The target is a GNAT family N-acetyltransferase from an Alphaproteobacteria bacterium, possibly a single domain of the protein: MMATLIRRATADDAARIGAIARAAYAKYVSRIGREPAPMVADFAGHIAAEHVVVVKTAGVVDGYMVAWAETDAYFVDNIAVGPARQGRGLGRKLMAHAADEAKRRHLPAIRLYTNAAMTENLSMYAHMEFIETHRVVEKGFARVYMRWTVPAGEK

The starting design is a 70-residue minibinder: IPPINLHELTKDKSPKEKIEFFEEQIAEAKADAKDSPVAAKMFLRIARIYEEAKERVKKGEDLKSLNVLY

The two are predicted to dock like this:
């Protein structure tokens, strides 16, 4: 099995990250009625702020996560994996990175949102034990915020 | 963060190829659970989605309702 590496994104990754976001989110434009936020995000700005990690397989960047610490949670703004690599655990590895960061920073939770029209997302996240906290319209998007509690376990 | 639908992911695979793919993903999710104690329960729940998918293939049932994280 090829080794998987997660590292901080650098400025050189910005174009590849943008391409992954556009490829992964394009199919949701019609359902949402506009380009999802990741398709038009300022990845260069997020990279400069150290909000971005990439996941690589065999030297190729195949996915990314935009996330940052907030007061009471590690906020995952978006994850994308290139369509050819989806369903093979890369999103899981990125989410594991988020969980490990929340623990390392002594944050009690991961927080994320999804578009309210993405009902399969709500079901999937609930199955993973995310719990809906609130809904809001912001920046023209109908968003459902969800929270996953970091286990208190030792060792 | 959009899901991956298991019907769409595997529609070009034979039933045998689907079962082999899901067995691989079950094993990888369980290994990830061992490697990330913090997220272990989350990954074991993902492994169960792949186990359900495998059982559906054996029964000739469709996968259209099954979704996983990228």

The site centers on the target's Q86–G89 loop and the helical stretches L90–K103 and E120–M128. The binder lays its third helix across the target's M95, H127, M128 and W148, while its second helix faces R92 and K93. Its N-terminus reaches toward the target's Y25, Y28 and Y125, and its C-terminus lies beside the loop. All structures and effects on binding are computed, and none has been tested experimentally. Mutations always refer to the binder.

## Mutant 1: Q25W and E28W

Both Q25 and E28, in the second helix, only graze the target around R88 and R92. The mutant ranks worse than the starting design, which remains the running best. W25 presses against target G87–G89 and R92, W28 stays peripheral, and binder A29 loses touch with target R92. The added bulk may disturb how this helix sits.

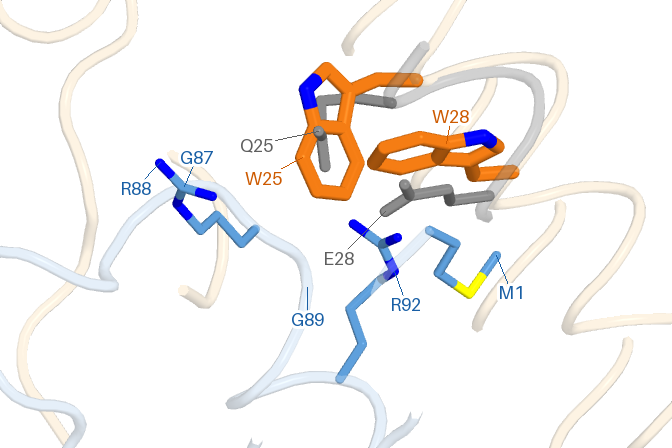
Q25W and E28W near target G87–G89 and R92, with old side chains gray, new ones orange and target residues blue. Dashes in these pictures mark polar contacts in a single prediction; the discussion ignores those that don't recur across predictions.

## Mutant 2: I1V and L69M

I1 touches target N78, I79 and Y125, while L69 nestles among target G91, M95, M124, Y125 and M128. The ranking hardly moves, and neither mutation is kept. V1 gives up target N78 and M69 gives up Y125, but these conservative hydrophobic swaps preserve the other contacts.

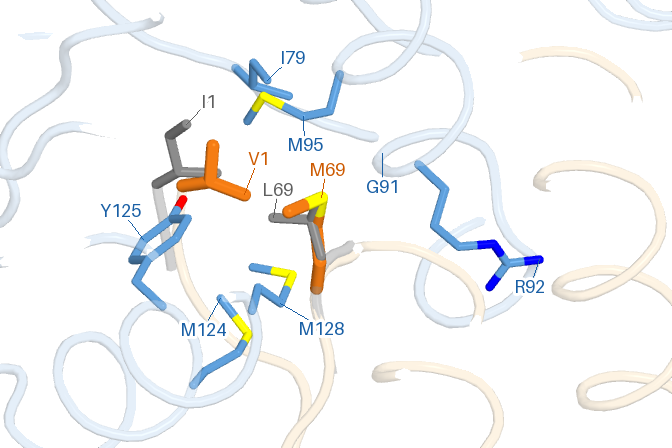
I1V and L69M with target I79, M95, M124, Y125 and M128.

## Mutant 3: L9Y and E28W

L9, in the first helix, rests on target G87, and E28 is at the fringe of the interface. This pair ranks level with the starting design and is dropped. Y9 hydrogen-bonds to the target's Q86 backbone, and W28 reaches target M1. Since W28 is tolerated here, W25 is the likelier problem in mutant 1.

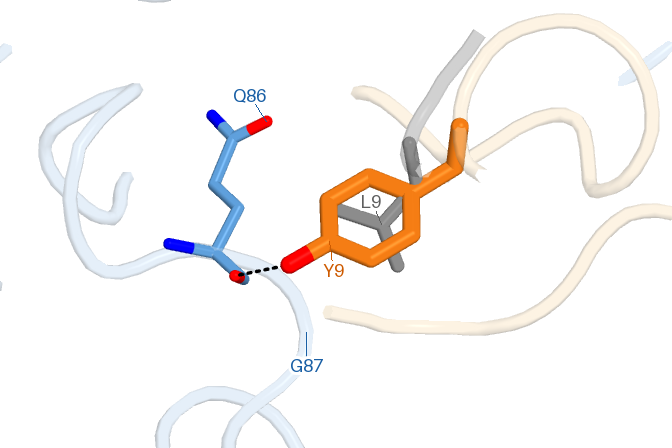
L9Y beside target Q86 and G87.

## Mutant 4: I1G and Y70D

I1 lies against target N78, I79 and Y125. At the other end, Y70 covers target I79–V81 and Q86, with a backbone hydrogen bond to G87. The mutant ranks better and becomes the running best.

G1 keeps the backbone hydrogen bonds to target N121 and Y125 without needing a side chain. D70 hydrogen-bonds to the backbone of target G87, R88 and G89. Backbone NH groups in glycine-rich loops often cradle anions, so a carboxylate plausibly suits this spot, although either mutation could account for the gain.

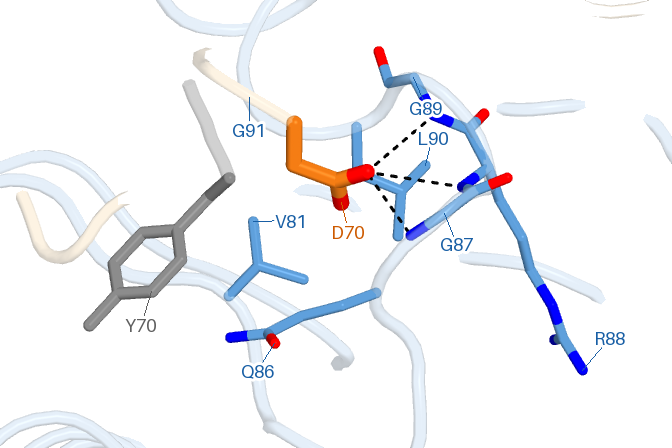
Y70D at the target loop around Q86–G91.

## Mutant 5: P2K and D70Y

P2 sits against target A24, Y25 and Y28, and D70 holds the glycine-rich loop. Together the mutations rank far worse than the running best. K2 leaves the aromatic patch and merely brushes target N121, while Y70 touches target V81 and has no hydrogen bonds to the loop. Weakening both terminal anchors at once probably explains the size of the drop.

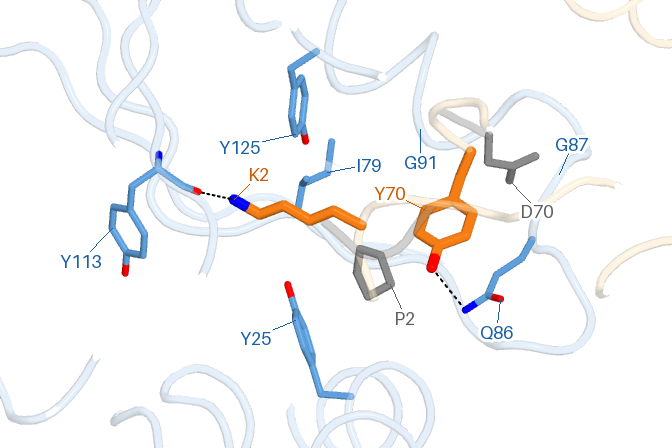
D70Y and P2K with target Y25, I79, Q86, G87 and Y125.

## Mutant 6: L9Y and V68E

L9 contacts target G87, and V68, in the C-terminal loop, scarcely reaches target M124. The result ranks worse. Y9 again bonds to the target's Q86 backbone, and both E68 and binder E28 gain salt bridges with target R92, so the contacts do not explain the decline. Y9 was tolerated earlier, which casts some suspicion on E68.

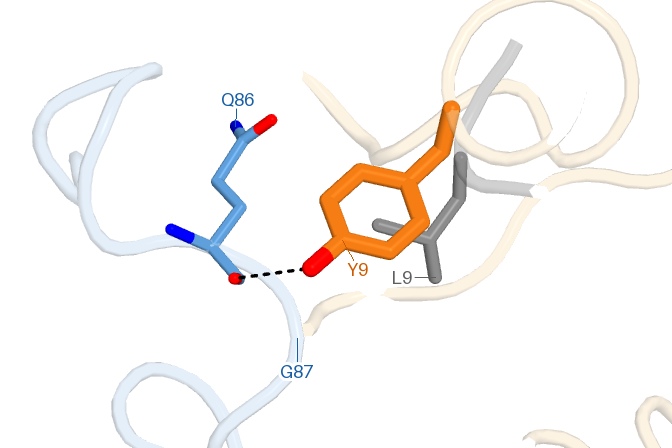
L9Y next to target Q86 and G87.

## Mutant 7: M42V and L69M

M42, in the third helix, reaches target M95, M128 and W148, and L69 shares the M95 and M128 contacts. This mutant ranks far worse. M69 keeps leucine's partners and adds others, but V42 falls short of target M95, and binder R45 loses part of its hold on target H127. With M69 tolerated in mutant 2, the likelier cause is valine, which is short and less favorable in a helix.

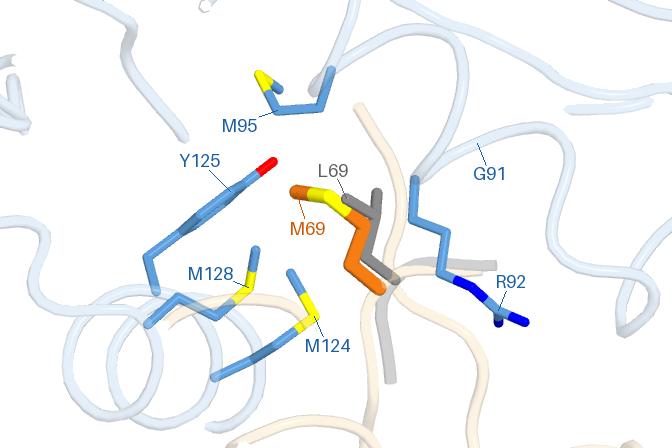
L69M among target G91, R92, M95, M124, Y125 and M128.

## Mutant 8: V38F and V68Y

V38, in the loop before the third helix, meets target A99 and K103, while V68 has only a glancing contact with target M124. With both aromatic, the design ranks far worse. F38 adds target D100 and Y68 gains nothing. Binder D70 and R45 both lose hydrogen bonds, suggesting that one or both rings displace useful contacts elsewhere.

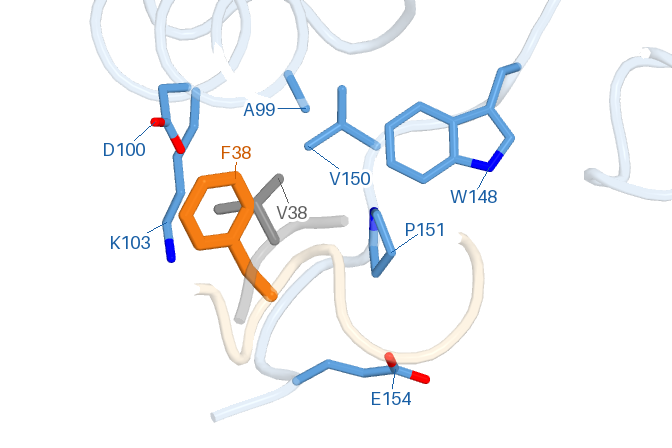
V38F near target A99, D100 and K103.

## Mutant 9: R45N and I49F

In the third helix, R45 hydrogen-bonds with target H127, touches M128 and forms a salt bridge with E129. I49 leans on target H127. The pair ranks worse. N45 still hydrogen-bonds to target H127 and E129 but lacks the charge and reach of arginine, and F49 finds no new partner. The lost salt bridge is a plausible cause, though the ring may contribute.

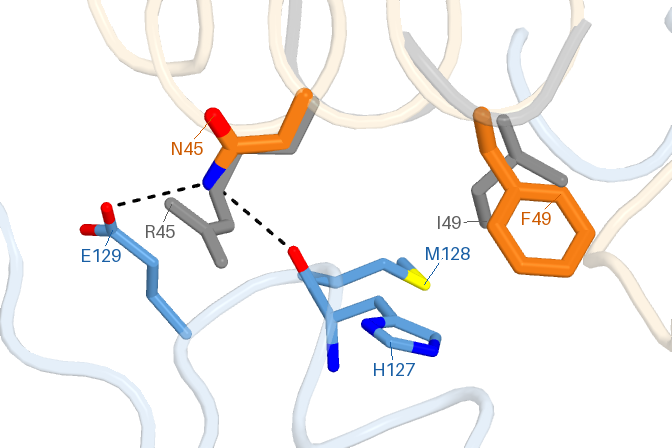
R45N and I49F facing target H127, M128 and E129.

## Mutant 10: G1P and D70Q

G1 bonds through its backbone to target N121 and Y125, and D70 engages target Q86–G89. The mutant ranks about the same, so G1 and D70 stay. P1 lies against target I79 and Y125, and Q70 hydrogen-bonds to the target backbone at V81 and G87. These contacts may offset the lost ones, so aspartate is not the only workable ending.

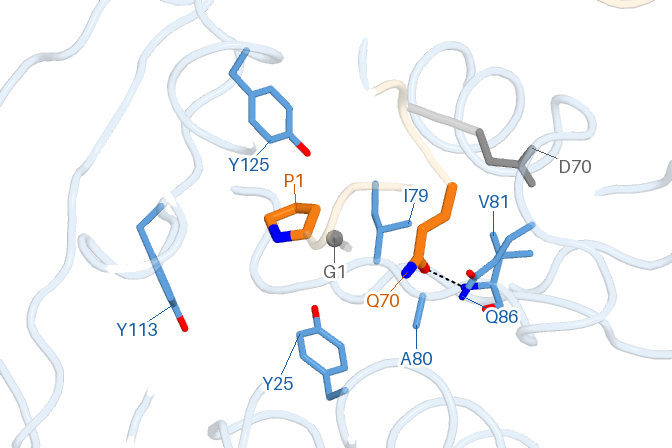
D70Q and G1P with target I79, V81, Q86 and Y125.

## Mutant 11: G1I and P2T

G1 makes only backbone contacts, and P2 occupies the target's A24, Y25 and Y28 patch. The combination ranks worse. I1 recovers its side-chain contacts and T2 keeps proline's partners, but binder D70 loses side-chain hydrogen bonds to target G87 and R88. That rearrangement may be costly, as may a polar threonine on an aromatic surface.

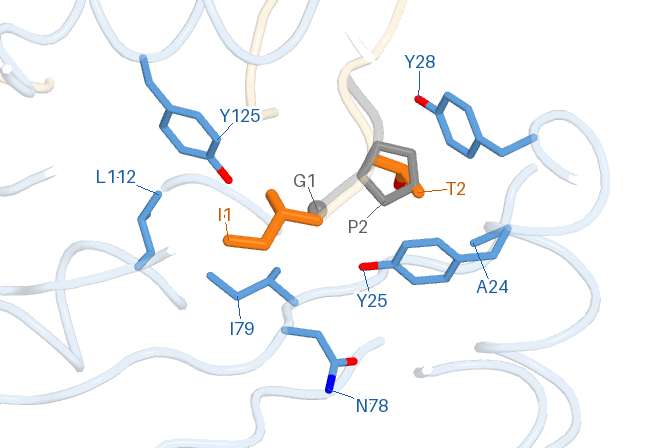
G1I and P2T with target A24, Y25, Y28, N78, I79 and Y125.

## Mutant 12: E28D and K41R

E28 just brushes target R92. K41, in the third helix, paired with target E129 in the starting design but has no stable partner in the running best. This mutant ranks better, and both mutations carry forward. D28 stays peripheral, while R41 forms a salt bridge with target E129 alongside binder R45. Arginine's broad guanidinium group may hold that pairing more steadily, though its effect is not separated from that of D28.

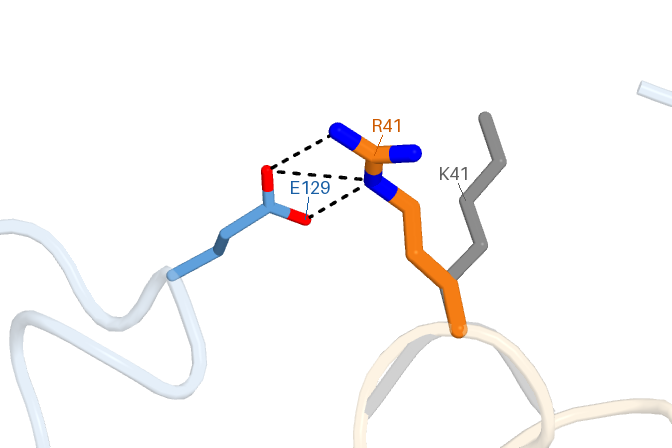
K41R beside target E129.

## Mutant 13: V38L and R45K

V38 touches target A99 and K103, and R45 engages target H127 and E129. The ranking is essentially unchanged, and the running best stands. L38 has the same partners as valine, and K45 keeps the salt bridge. Set beside mutant 9, this suggests that a long, positive side chain is what matters at 45.

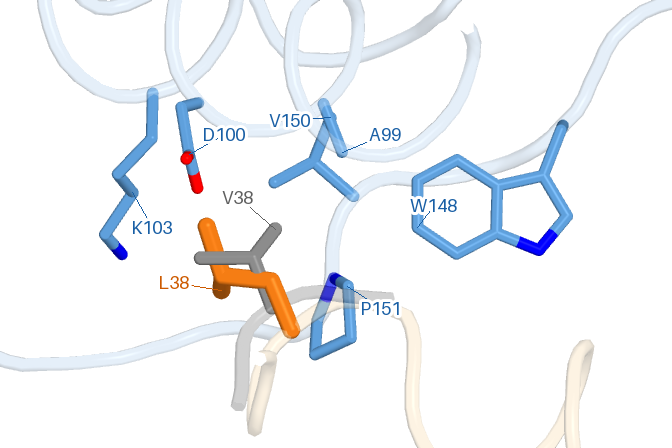
V38L near target A99 and K103.

## Mutant 14: P2L and S36T

P2 contacts target A24, Y25 and Y28, while S36, in the loop after the second helix, hovers at the edge of target A96 and D100. The mutant ranks better and takes over as the running best. L2 occupies the same aromatic patch, T36 settles onto target A96, and binder A39 now reaches target W148. A closer nonpolar fit at either mutated position could explain the gain.

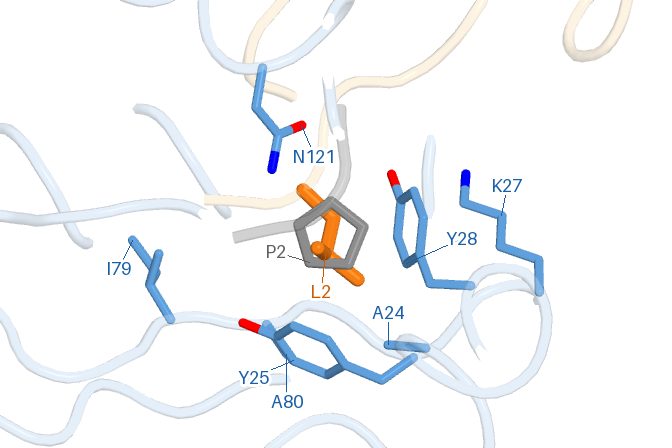
P2L against target A24, Y25 and Y28.

## Mutant 15: V38L and A39L

V38 rests on target A99 and K103, and its neighbor A39 on target W148. The double leucine ranks worse. L38 extends to target V150 and P151, and L39 adds M95, A96 and A99, but binder Q25, F43 and R45 all lose contacts. As L38 was tolerated before, L39 may be wedging the surfaces apart.

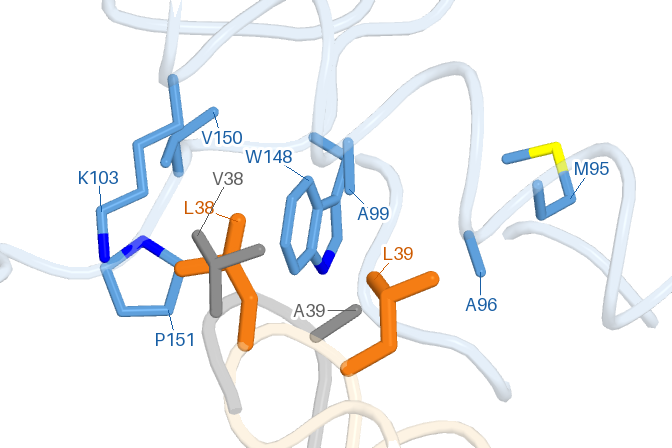
V38L and A39L with target M95, A96, A99, W148, V150 and P151.

## Mutant 16: P3A and V38L

P3 lies against target E120, N121 and M124, and V38 against target A99 and K103. The mutant ranks on a par with the running best and is not kept. A3 retains proline's partners and adds a backbone hydrogen bond to target N121, and L38 again reaches target V150 and P151. Both positions seem to allow modest nonpolar changes.

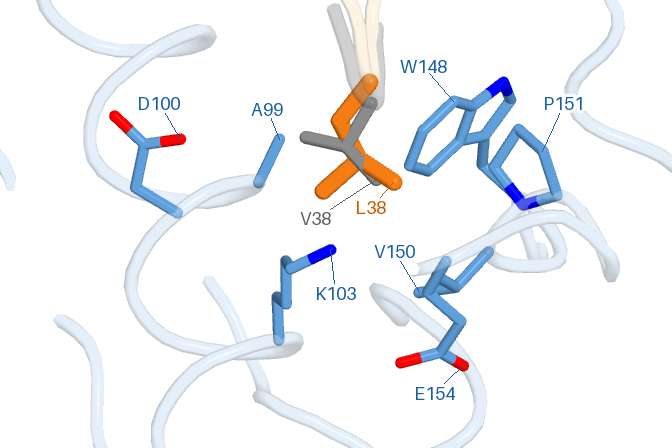
V38L with target A99, K103, V150 and P151.

## Mutant 17: I46L and V68I

I46, in the third helix, touches target R92 and M128, and V68 only skims target M124. Conservative as they are, these mutations rank worse. Both new residues keep the old partners. Binder D28 gains salt bridges with target R92 and K93, while binder Q25, A39 and R45 lose contacts. A shift in packing is possible, but the contacts give no clear explanation.

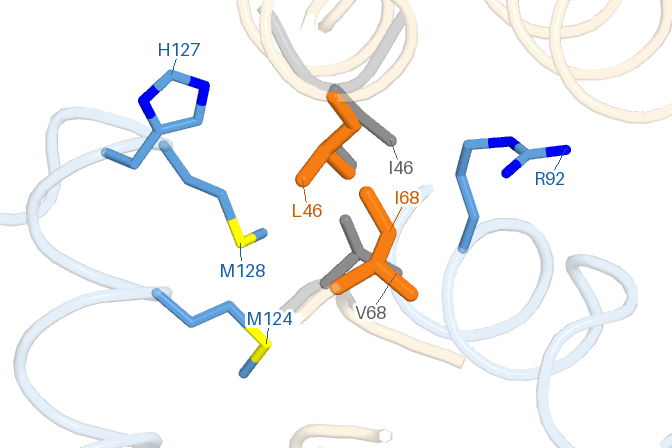
I46L and V68I with target R92, M124, H127 and M128.

## The final design

The best overall is mutant 14, which carries I1G, P2L, E28D, S36T, K41R and Y70D. It ranks far better than the start, and its interface is predicted with confidence.

Final sequence: GLPINLHELTKDKSPKEKIEFFEEQIADAKADAKDTPVAARMFLRIARIYEEAKERVKKGEDLKSLNVLD

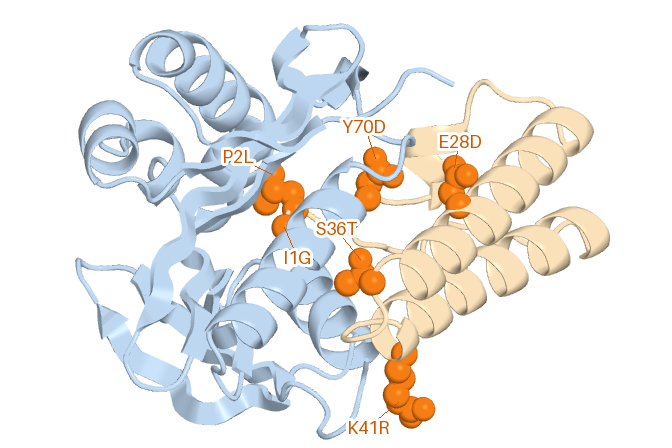
The final complex, with the target pale blue, the binder pale orange and side chains that differ from the start as orange spheres.

## What this target wants

The predictions favor a hydrophobic center, with binder M42, F43, I46 and L69 covering the target surface around M95, A96, M124, M128 and W148. Position 42 appears to need methionine's reach, while 69 can take leucine or methionine. Charged residues flank this center. Arginine at 41 and arginine or lysine at 45 pair with target E129, and binder D32 pairs with target R92 and K93.

Both termini contribute to the modeled interface. The favored N-terminus has glycine at 1 and a nonpolar residue at 2, preferably leucine, against target Y25 and Y28. At 70, the predictions favor a polar side chain that hydrogen-bonds to the target backbone, with aspartate fitting the G87–G89 loop and glutamine a possible alternative. The binder's 36–39 loop suits modest side chains, namely threonine at 36, valine or leucine at 38 and alanine at 39.

The predictions argue against aromatic bulk at 25 and 38, leucine at 39, lysine or threonine at 2, and short side chains at 42 and 45. I46 and V68 are best left alone, since every mutant that changes either ranks worse. All mutations come in pairs, so these single-position preferences are inferences. Extra contacts alone are a poor guide, because several mutants that add them lose established ones and rank worse.